User: How can an antibody grip a largely helical surface where charged side chains lie among hydrophobic ones? The target is an Asp23/Gls24 family envelope stress response protein from an unclassified Frigoribacterium.

Target sequence: MTSHELGDDARDALALELETLVDDIPGVAHIYQPRATLPALLAARQAPDPTTPPPPPRIEICDDGVIALTIATDADSISPDVAHRVHDALMAYLDKAGITATRIDVRIARVD

Starting antibody Fv: VH: EVQLVQSGAEVKKPGSSVKVSCKASGYINPFSYISWVRQAPGQGLEWMGEIGLMFGNTYYAQKFQGRVTITADESTSTAYMELSSLRSEDTAVYYCARYLLASQYFQYWGQGTLVTVSS VL: NFMLTQPHSVSESPGKTVTISCTRSSGDIGLNPVQWYQQRPGSAPTTVIYRNKKRPSGVPDRFSGSIDSSSNSASLTISGLKTEDEADYYCQSTDERFTDTVFGGGTKLTVL

Structure prediction before any mutation:
Amino acid sequence: MTSHELGDDARDALALELETLVDDIPGVAHIYQPRATLPALLAARQAPDPTTPPPPPRIEICDDGVIALTIATDADSISPDVAHRVHDALMAYLDKAGITATRIDVRIARVD
Amino acid sequence: EVQLVQSGAEVKKPGSSVKVSCKASGYINPFSYISWVRQAPGQGLEWMGEIGLMFGNTYYAQKFQGRVTITADESTSTAYMELSSLRSEDTAVYYCARYLLASQYFQYWGQGTLVTVSS
Amino acid sequence: NFMLTQPHSVSESPGKTVTISCTRSSGDIGLNPVQWYQQRPGSAPTTVIYRNKKRPSGVPDRFSGSIDSSSNSASLTISGLKTEDEADYYCQSTDERFTDTVFGGGTKLTVL
Repeated sequence: MTSHELGDDARDALALELETLVDDIPGVAHIYQPRATLPALLAARQAPDPTTPPPPPRIEICDDGVIALTIATDADSISPDVAHRVHDALMAYLDKAGITATRIDVRIARVD
Repeated sequence: EVQLVQSGAEVKKPGSSVKVSCKASGYINPFSYISWVRQAPGQGLEWMGEIGLMFGNTYYAQKFQGRVTITADESTSTAYMELSSLRSEDTAVYYCARYLLASQYFQYWGQGTLVTVSS
Repeated sequence: NFMLTQPHSVSESPGKTVTISCTRSSGDIGLNPVQWYQQRPGSAPTTVIYRNKKRPSGVPDRFSGSIDSSSNSASLTISGLKTEDEADYYCQSTDERFTDTVFGGGTKLTVL
């Protein structure tokens, strides 16, 4: 199964799993929200009722099958090593889950 | 909160099969696995296999390959483990557990199902 | 195929510290995280350590985990030992592709 063949609910479930994985990787300080999801994020925060959609995931599973995220790394970490750890962990997860991505884009925004 | 509730104890004769159920209540991320782990009296934990909830993909420990079948029914939120050609050494408590691939541990365990194989 | 080897039993007095080892027979212990489970008689196991050193919510900080690459082993350390810590303890890990899960043989902790 390729990542872009998943329905919206399955993509969100996968994205939350990937957030859990990445949050625990040594050297990852933060996972940023994609800028394209800002309006949905603000709407989710304003209304705490069941009809308000939940905040969007920090990891994007794109229609072209790309899985994309932007991270900050710990100040004591070597950023390319952290990016490789994140990429490899995501690949291992997807392989066991039976999912193929077009590619995995790990972007480093800032070193803290 | 997730609970895993298993079917009741069973007494079986050698050569027969047993099918243990594991019903999940509460939300389960569909990219989770339901694993089956057994424990013979006075013995340790032994992983038998698992099923991924999204695609139904299965993995079995080599020791049980050919005798164990793990299935899931999405409509009832229930996983099943069937063990065939039972022997007396298959007497054990059988646990289901939710395995989180992202966190790499068994977070929720069922209460266990005692299966006794005796003539 | 790999094995995780634990001592059969350990014992120590209340208030003291105990360490339980878990040695991986093949593959690098640093590449596949180790979990630790506690099992009291008549009960299902519960997690005390995951991903080598992390504690689930509600597990006291006197439980800690570590790995040692030179001996290819993991350790569970319980400080300030209490009588309620008397239980069986199992380490667990996976193969490189996460398709095979292995438990150690278990260690009976006696608190005297």

Reply: It has to cover nonpolar patches while leaving each charge either a partner or access to water. Every structure and binding effect discussed here is inferred by computation, with none measured. Numbering runs sequentially along each chain.

User: The starting design is the incumbent until a candidate outranks it. What happens with asparagine in place of heavy-chain Pro30?

Reply: It ranks about the same. The proline, in CDR-H1, rests against target Ala13, while asparagine finds no lasting partner. Elsewhere, heavy-chain Leu101 gains target Ala97 and heavy-chain Ala102 loses target Leu21. The proline contact appears dispensable, but the incumbent stays.

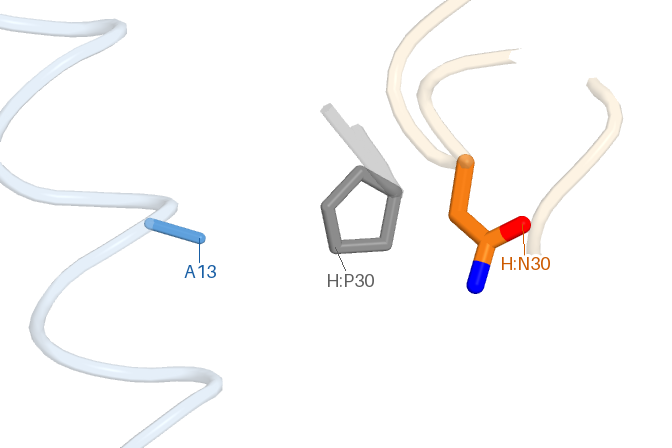
Asparagine in place of heavy-chain Pro30 near target Ala13, with the old side chain gray, the new one orange and target residues blue. Throughout, dashed lines are the polar contacts of just the one model drawn; the discussion ignores those that don't recur across predictions.

User: And alanine in place of light-chain Arg97?

Reply: Predicted binding is essentially unchanged. This CDR-L3 arginine forms a salt bridge with target Asp95, whereas alanine only grazes target Ala92 and Lys96. The bridge may earn little more than it costs to strip water from the two charges. Arginine is retained.

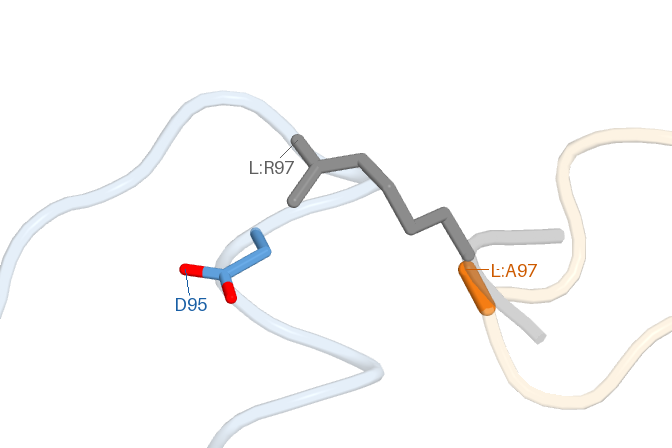
Alanine in place of light-chain Arg97, with target Asp95.

User: What about serine in place of heavy-chain Asn29, together with arginine in place of light-chain Gly30?

Reply: That candidate ranks level with the incumbent and is not adopted. Serine gives up the asparagine's faint contact with target Ala13 and Glu17. Arginine, in CDR-L1, just reaches target Pro26, where glycine has no stable contact. Both positions seem peripheral.

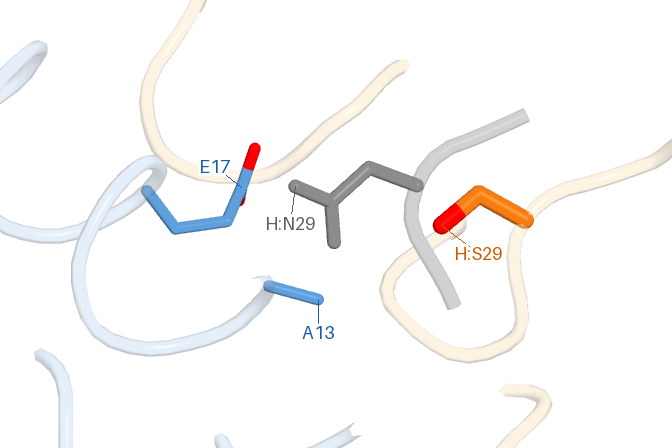
Serine in place of heavy-chain Asn29, with target Ala13 and Glu17.

User: How does valine in place of heavy-chain Phe31 fare?

Reply: Affinity is expected to stay about the same. The CDR-H1 ring lies against target Ala13, Leu14, Glu17 and Ile99, and valine keeps all but Ile99. A smaller hydrophobic group apparently suffices, though it does not displace the incumbent.

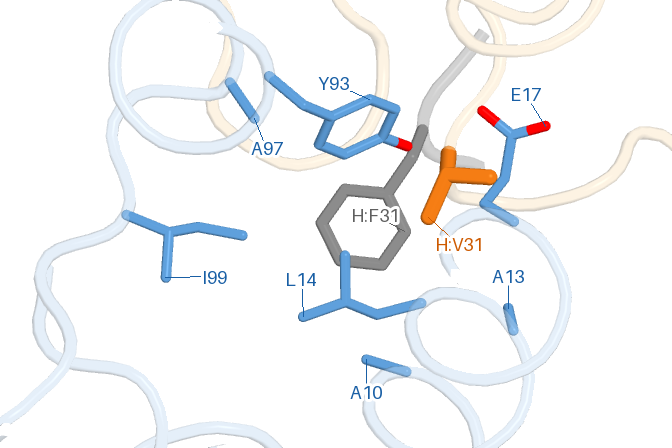
Valine in place of heavy-chain Phe31, with target Ala13, Leu14, Glu17 and Ile99.

User: Glutamine in place of heavy-chain Leu100?

Reply: The ranking hardly moves, so leucine stays. In this design the CDR-H3 leucine has no persistent target contact, while glutamine lies against target Glu17 and hydrogen-bonds to it. Plausibly, that bond merely substitutes for those both groups make with water.

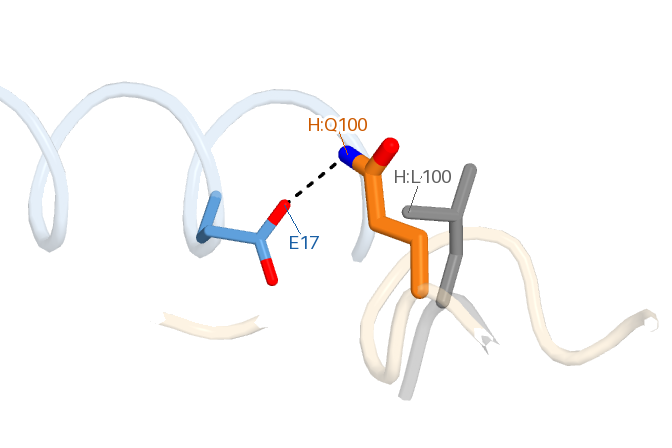
Glutamine in place of heavy-chain Leu100, with target Glu17.

User: What does aspartate in place of light-chain Arg51 do?

Reply: It is predicted to diminish binding. Arginine in CDR-L2 sits against target Asp24, and aspartate loses that contact, probably because like charges repel. Heavy-chain Asn57 and Tyr59 also lose their hydrogen bonds to the backbone of target Lys96. The incumbent stands.

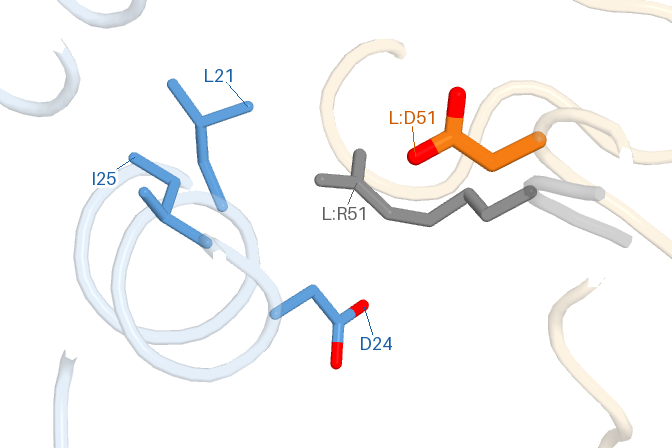
Aspartate in place of light-chain Arg51, with target Leu21, Asp24 and Ile25.

User: Consider methionine in place of heavy-chain Phe31, with leucine in place of heavy-chain Met54.

Reply: This candidate ranks better and becomes the incumbent. Methionine at position 31 keeps target Ala13, Leu14 and Glu17, and trades Ile99 for Tyr93. In CDR-H2, the old methionine brushes target Ala10, and leucine brushes Leu6 as well. A flexible chain at 31 may follow the helical surface more closely than a rigid ring, but the credit belongs to the pair.

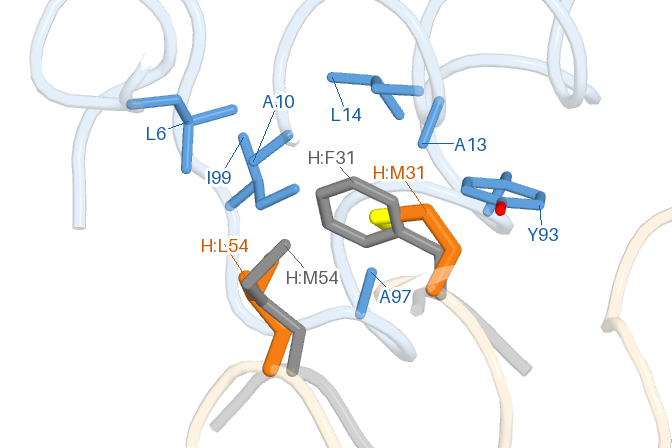
Methionine in place of heavy-chain Phe31 and leucine in place of heavy-chain Met54, with target Leu6, Ala10, Ala13, Leu14, Tyr93 and Ile99.

User: How about histidine in place of heavy-chain Asn29, plus valine in place of heavy-chain Ala102?

Reply: Together they are expected to reduce affinity sharply, and neither is kept. Histidine skims target Ala13, as asparagine does, and also Glu17. Valine, in CDR-H3, preserves alanine's contacts with target Glu17, Thr20 and Leu21, including a backbone hydrogen bond to Glu17. However, heavy-chain Leu100 loses its packing against that glutamate, heavy-chain Leu101 its backbone bond to it, and heavy-chain Met31 its contact with target Leu14. Branched valine might crowd the loop, though histidine could also be responsible.

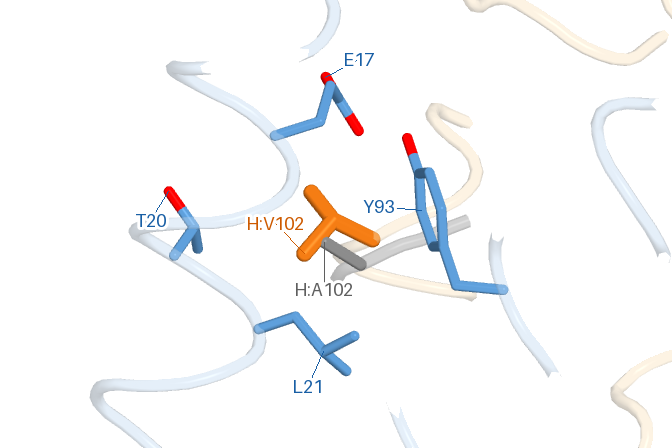
Valine in place of heavy-chain Ala102, with target Glu17, Thr20, Leu21 and Tyr93.

User: And lysine in place of heavy-chain Tyr59?

Reply: The replacement is predicted to boost binding and is carried forward. The CDR-H2 tyrosine leans on target Lys96, whereas lysine has no consistent partner, so the contacts do not explain the gain. Longer-range attraction to this acidic target is one possibility.

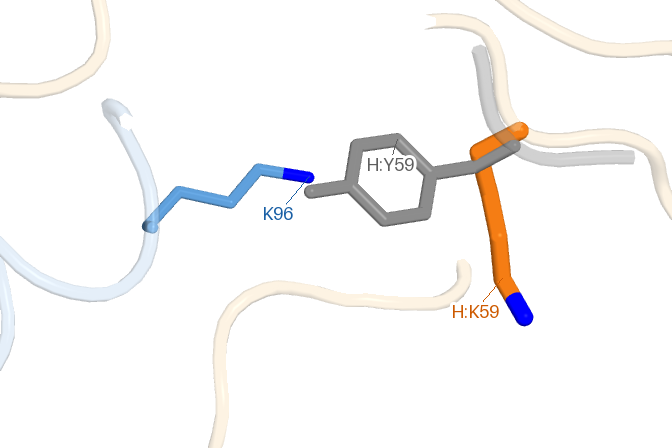
Lysine in place of heavy-chain Tyr59, with target Lys96.

User: What comes of serine in place of heavy-chain Asn29, with arginine in place of heavy-chain Leu100?

Reply: The candidate ranks worse and is set aside. Serine, like asparagine, only grazes target Ala13. In the incumbent, the leucine lies against target Glu17; arginine keeps that contact and adds a salt bridge, but the backbone hydrogen bond from heavy-chain Leu101 to the same glutamate disappears. That may be a poor exchange, although the two replacements are not separated here.

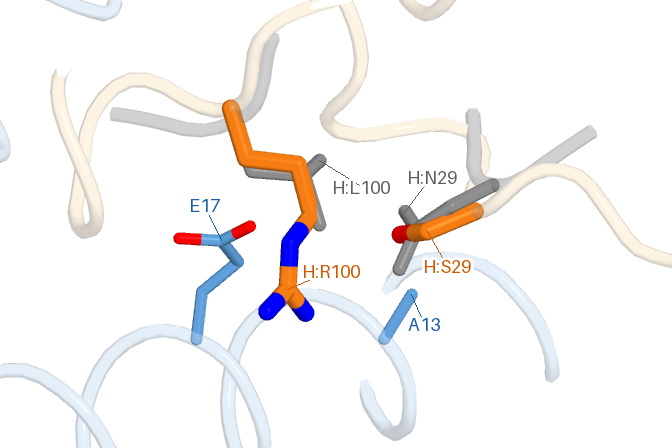
Arginine in place of heavy-chain Leu100 and serine in place of heavy-chain Asn29, with target Ala13 and Glu17.

User: Asparagine in place of heavy-chain Tyr33?

Reply: It ranks far worse. The CDR-H1 tyrosine both presses against target Lys96 and hydrogen-bonds to its backbone, while the shorter asparagine scarcely reaches it. The antibody shifts, gaining light-chain contacts with target Arg85 and Leu21, but heavy-chain Pro30, Met31 and Leu100 lose target Ala13, Tyr93 and Glu17, respectively. Tyrosine seems to anchor the whole orientation, and it stays.

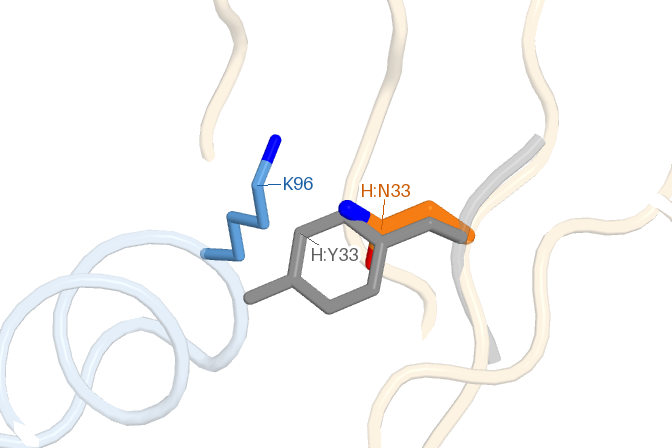
Asparagine in place of heavy-chain Tyr33 near target Lys96, with the old binder laid onto the new pose.

User: What about phenylalanine in place of heavy-chain Leu54, alongside lysine in place of light-chain Thr99?

Reply: That combination is predicted to diminish binding, so the incumbent holds. Leucine lightly touches target Leu6, Ala10 and Ile99, while phenylalanine settles more fully on Met1, Leu6 and Ala10. Lysine, in CDR-L3, loses threonine's slight contact with target Lys96, and heavy-chain Met31 loses target Glu17 and Tyr93. The ring may displace that methionine, or the two lysines may repel each other.

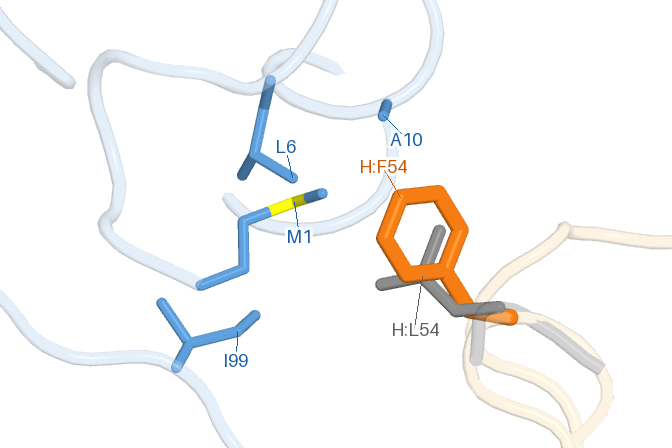
Phenylalanine in place of heavy-chain Leu54, with target Met1, Leu6, Ala10 and Ile99.

User: How does lysine in place of light-chain Arg51 compare?

Reply: Expected affinity is about equal, and arginine remains. Lysine loses the packing against target Asp24 but keeps the salt bridge that arginine makes in the incumbent. Since aspartate here ranks worse, positive charge seems to matter more than exact shape.

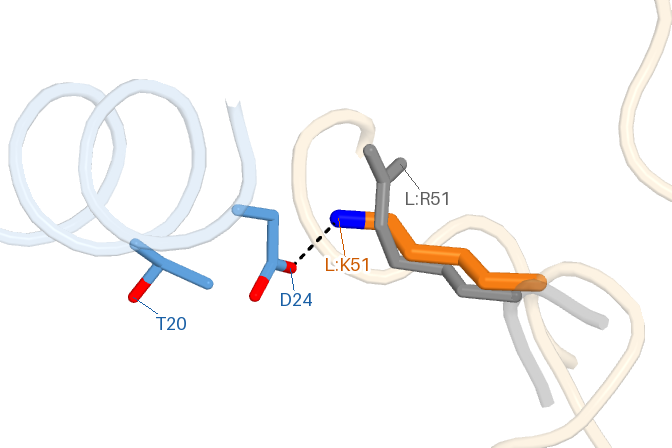
Lysine in place of light-chain Arg51, with target Thr20 and Asp24.

User: And arginine in place of heavy-chain Ala102?

Reply: This is expected to enhance affinity, giving a new incumbent. Alanine nestles against target Glu17, Thr20 and Leu21; arginine lies along Leu16 instead, keeping the backbone hydrogen bond to Glu17. Heavy-chain Leu101 leaves target Lys96 and Ala97 and takes over Thr20 and Leu21. Heavy-chain Asn57 gains a hydrogen bond to the backbone of target Lys96, while light-chain Lys54 loses its salt bridge with target Asp24. The arginine forms no salt bridge itself, so the benefit may come from repacking the loop.

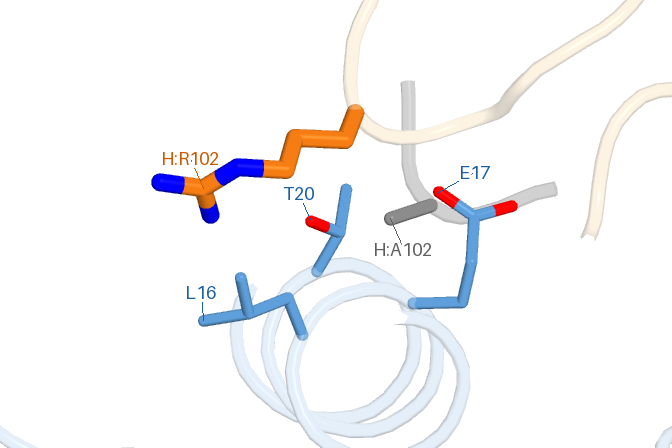
Arginine in place of heavy-chain Ala102 near target Leu16, Glu17 and Thr20, with the old binder laid onto the new pose.

User: What happens with histidine in place of heavy-chain Leu100?

Reply: It ranks far worse, and leucine is kept. Leucine rests against target Glu17, but with histidine the complex cannot be modelled reliably, so there are no new contacts to interpret. A rigid polar ring may suit this spot poorly; flexible glutamine is tolerated, albeit in the starting design.

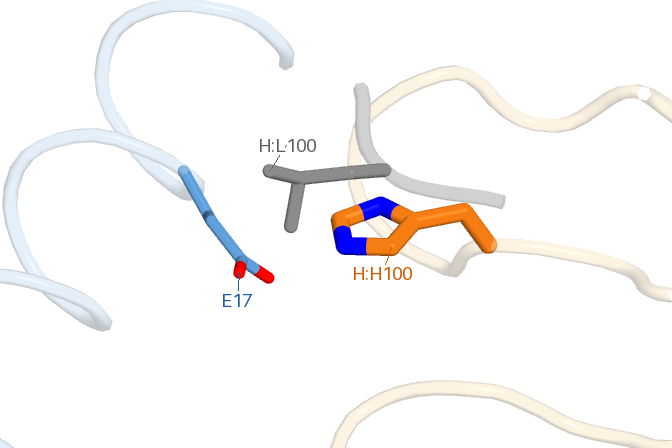
Histidine in place of heavy-chain Leu100, with target Glu17.

User: And tyrosine in place of heavy-chain Arg102, with tryptophan in place of heavy-chain Tyr105?

Reply: These CDR-H3 replacements are predicted to diminish binding greatly, and neither is adopted. Tyrosine at 102 keeps the backbone bond to target Glu17 and exchanges Leu16 for Thr20, Leu21, Tyr93 and Asp24, hydrogen-bonding to the aspartate. Meanwhile, heavy-chain Leu101 moves from target Thr20 and Leu21 back to Lys96. Tryptophan loses the old tyrosine's light touch on target Asp24, and light-chain Pro33 loses that residue too. The new tyrosine may gain contacts at its neighbors' expense, but tryptophan could share the blame.

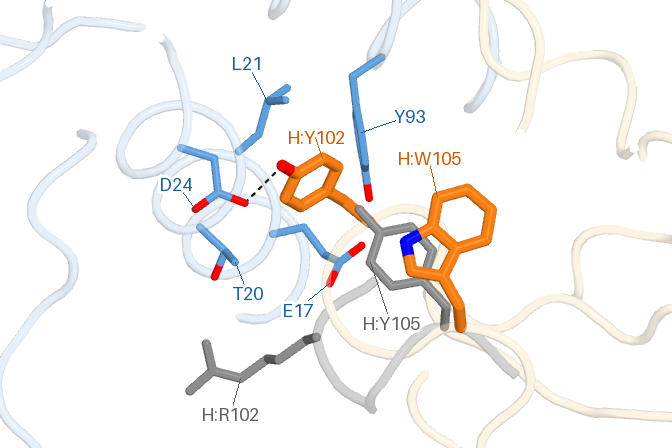
Tyrosine in place of heavy-chain Arg102 and tryptophan in place of heavy-chain Tyr105, with target Glu17, Thr20, Leu21, Asp24 and Tyr93.

User: Which candidate ranks highest overall?

Reply: The one carrying heavy-chain Met31, Leu54, Lys59 and Arg102, with the light chain unchanged. It ranks far better than the start, and its interface is predicted with confidence.

Its sequence: VH: EVQLVQSGAEVKKPGSSVKVSCKASGYINPMSYISWVRQAPGQGLEWMGEIGLLFGNTKYAQKFQGRVTITADESTSTAYMELSSLRSEDTAVYYCARYLLRSQYFQYWGQGTLVTVSS VL: NFMLTQPHSVSESPGKTVTISCTRSSGDIGLNPVQWYQQRPGSAPTTVIYRNKKRPSGVPDRFSGSIDSSSNSASLTISGLKTEDEADYYCQSTDERFTDTVFGGGTKLTVL

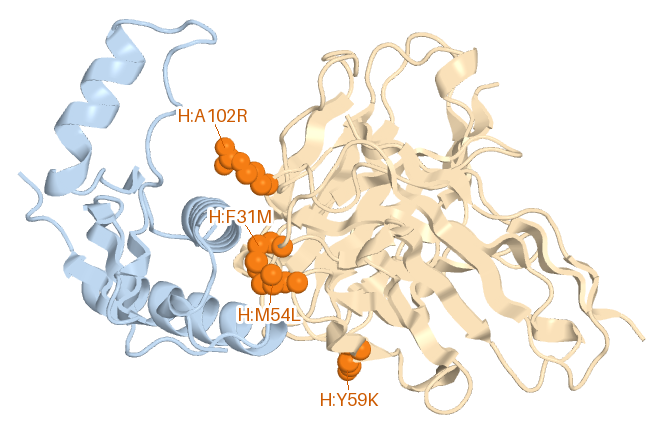
The whole final complex, with the target pale blue, the binder pale orange and side chains that differ from the start as orange spheres.

User: So what does this target want from a binder?

Reply: The predictions favor surrounding target Lys96. Heavy-chain Tyr33 supplies a ring and a hydrogen bond, heavy-chain Glu50 the opposite charge, and light-chain Phe98 further aromatic packing, though only the tyrosine is probed by a replacement. Opposite target Asp24, they favor arginine or lysine at light-chain position 51.

Around target Glu17, Leu21 and Tyr93, they favor nonpolar heavy-chain Met31, Leu100 and Leu101, followed by Arg102, with the CDR-H3 backbone hydrogen-bonded to the glutamate. Lysine is preferred to tyrosine at heavy-chain position 59, for unclear reasons.

They disfavor an acid facing target Asp24, a short polar residue like asparagine at heavy-chain position 33, and histidine at heavy-chain position 100. Heavy-chain Phe54, Arg100, Val102 and Tyr102 are suspect too, though each appears only within a pair. In those candidates, new contacts come with the loss of existing ones, so a replacement is best judged by its predicted effect on the whole interface.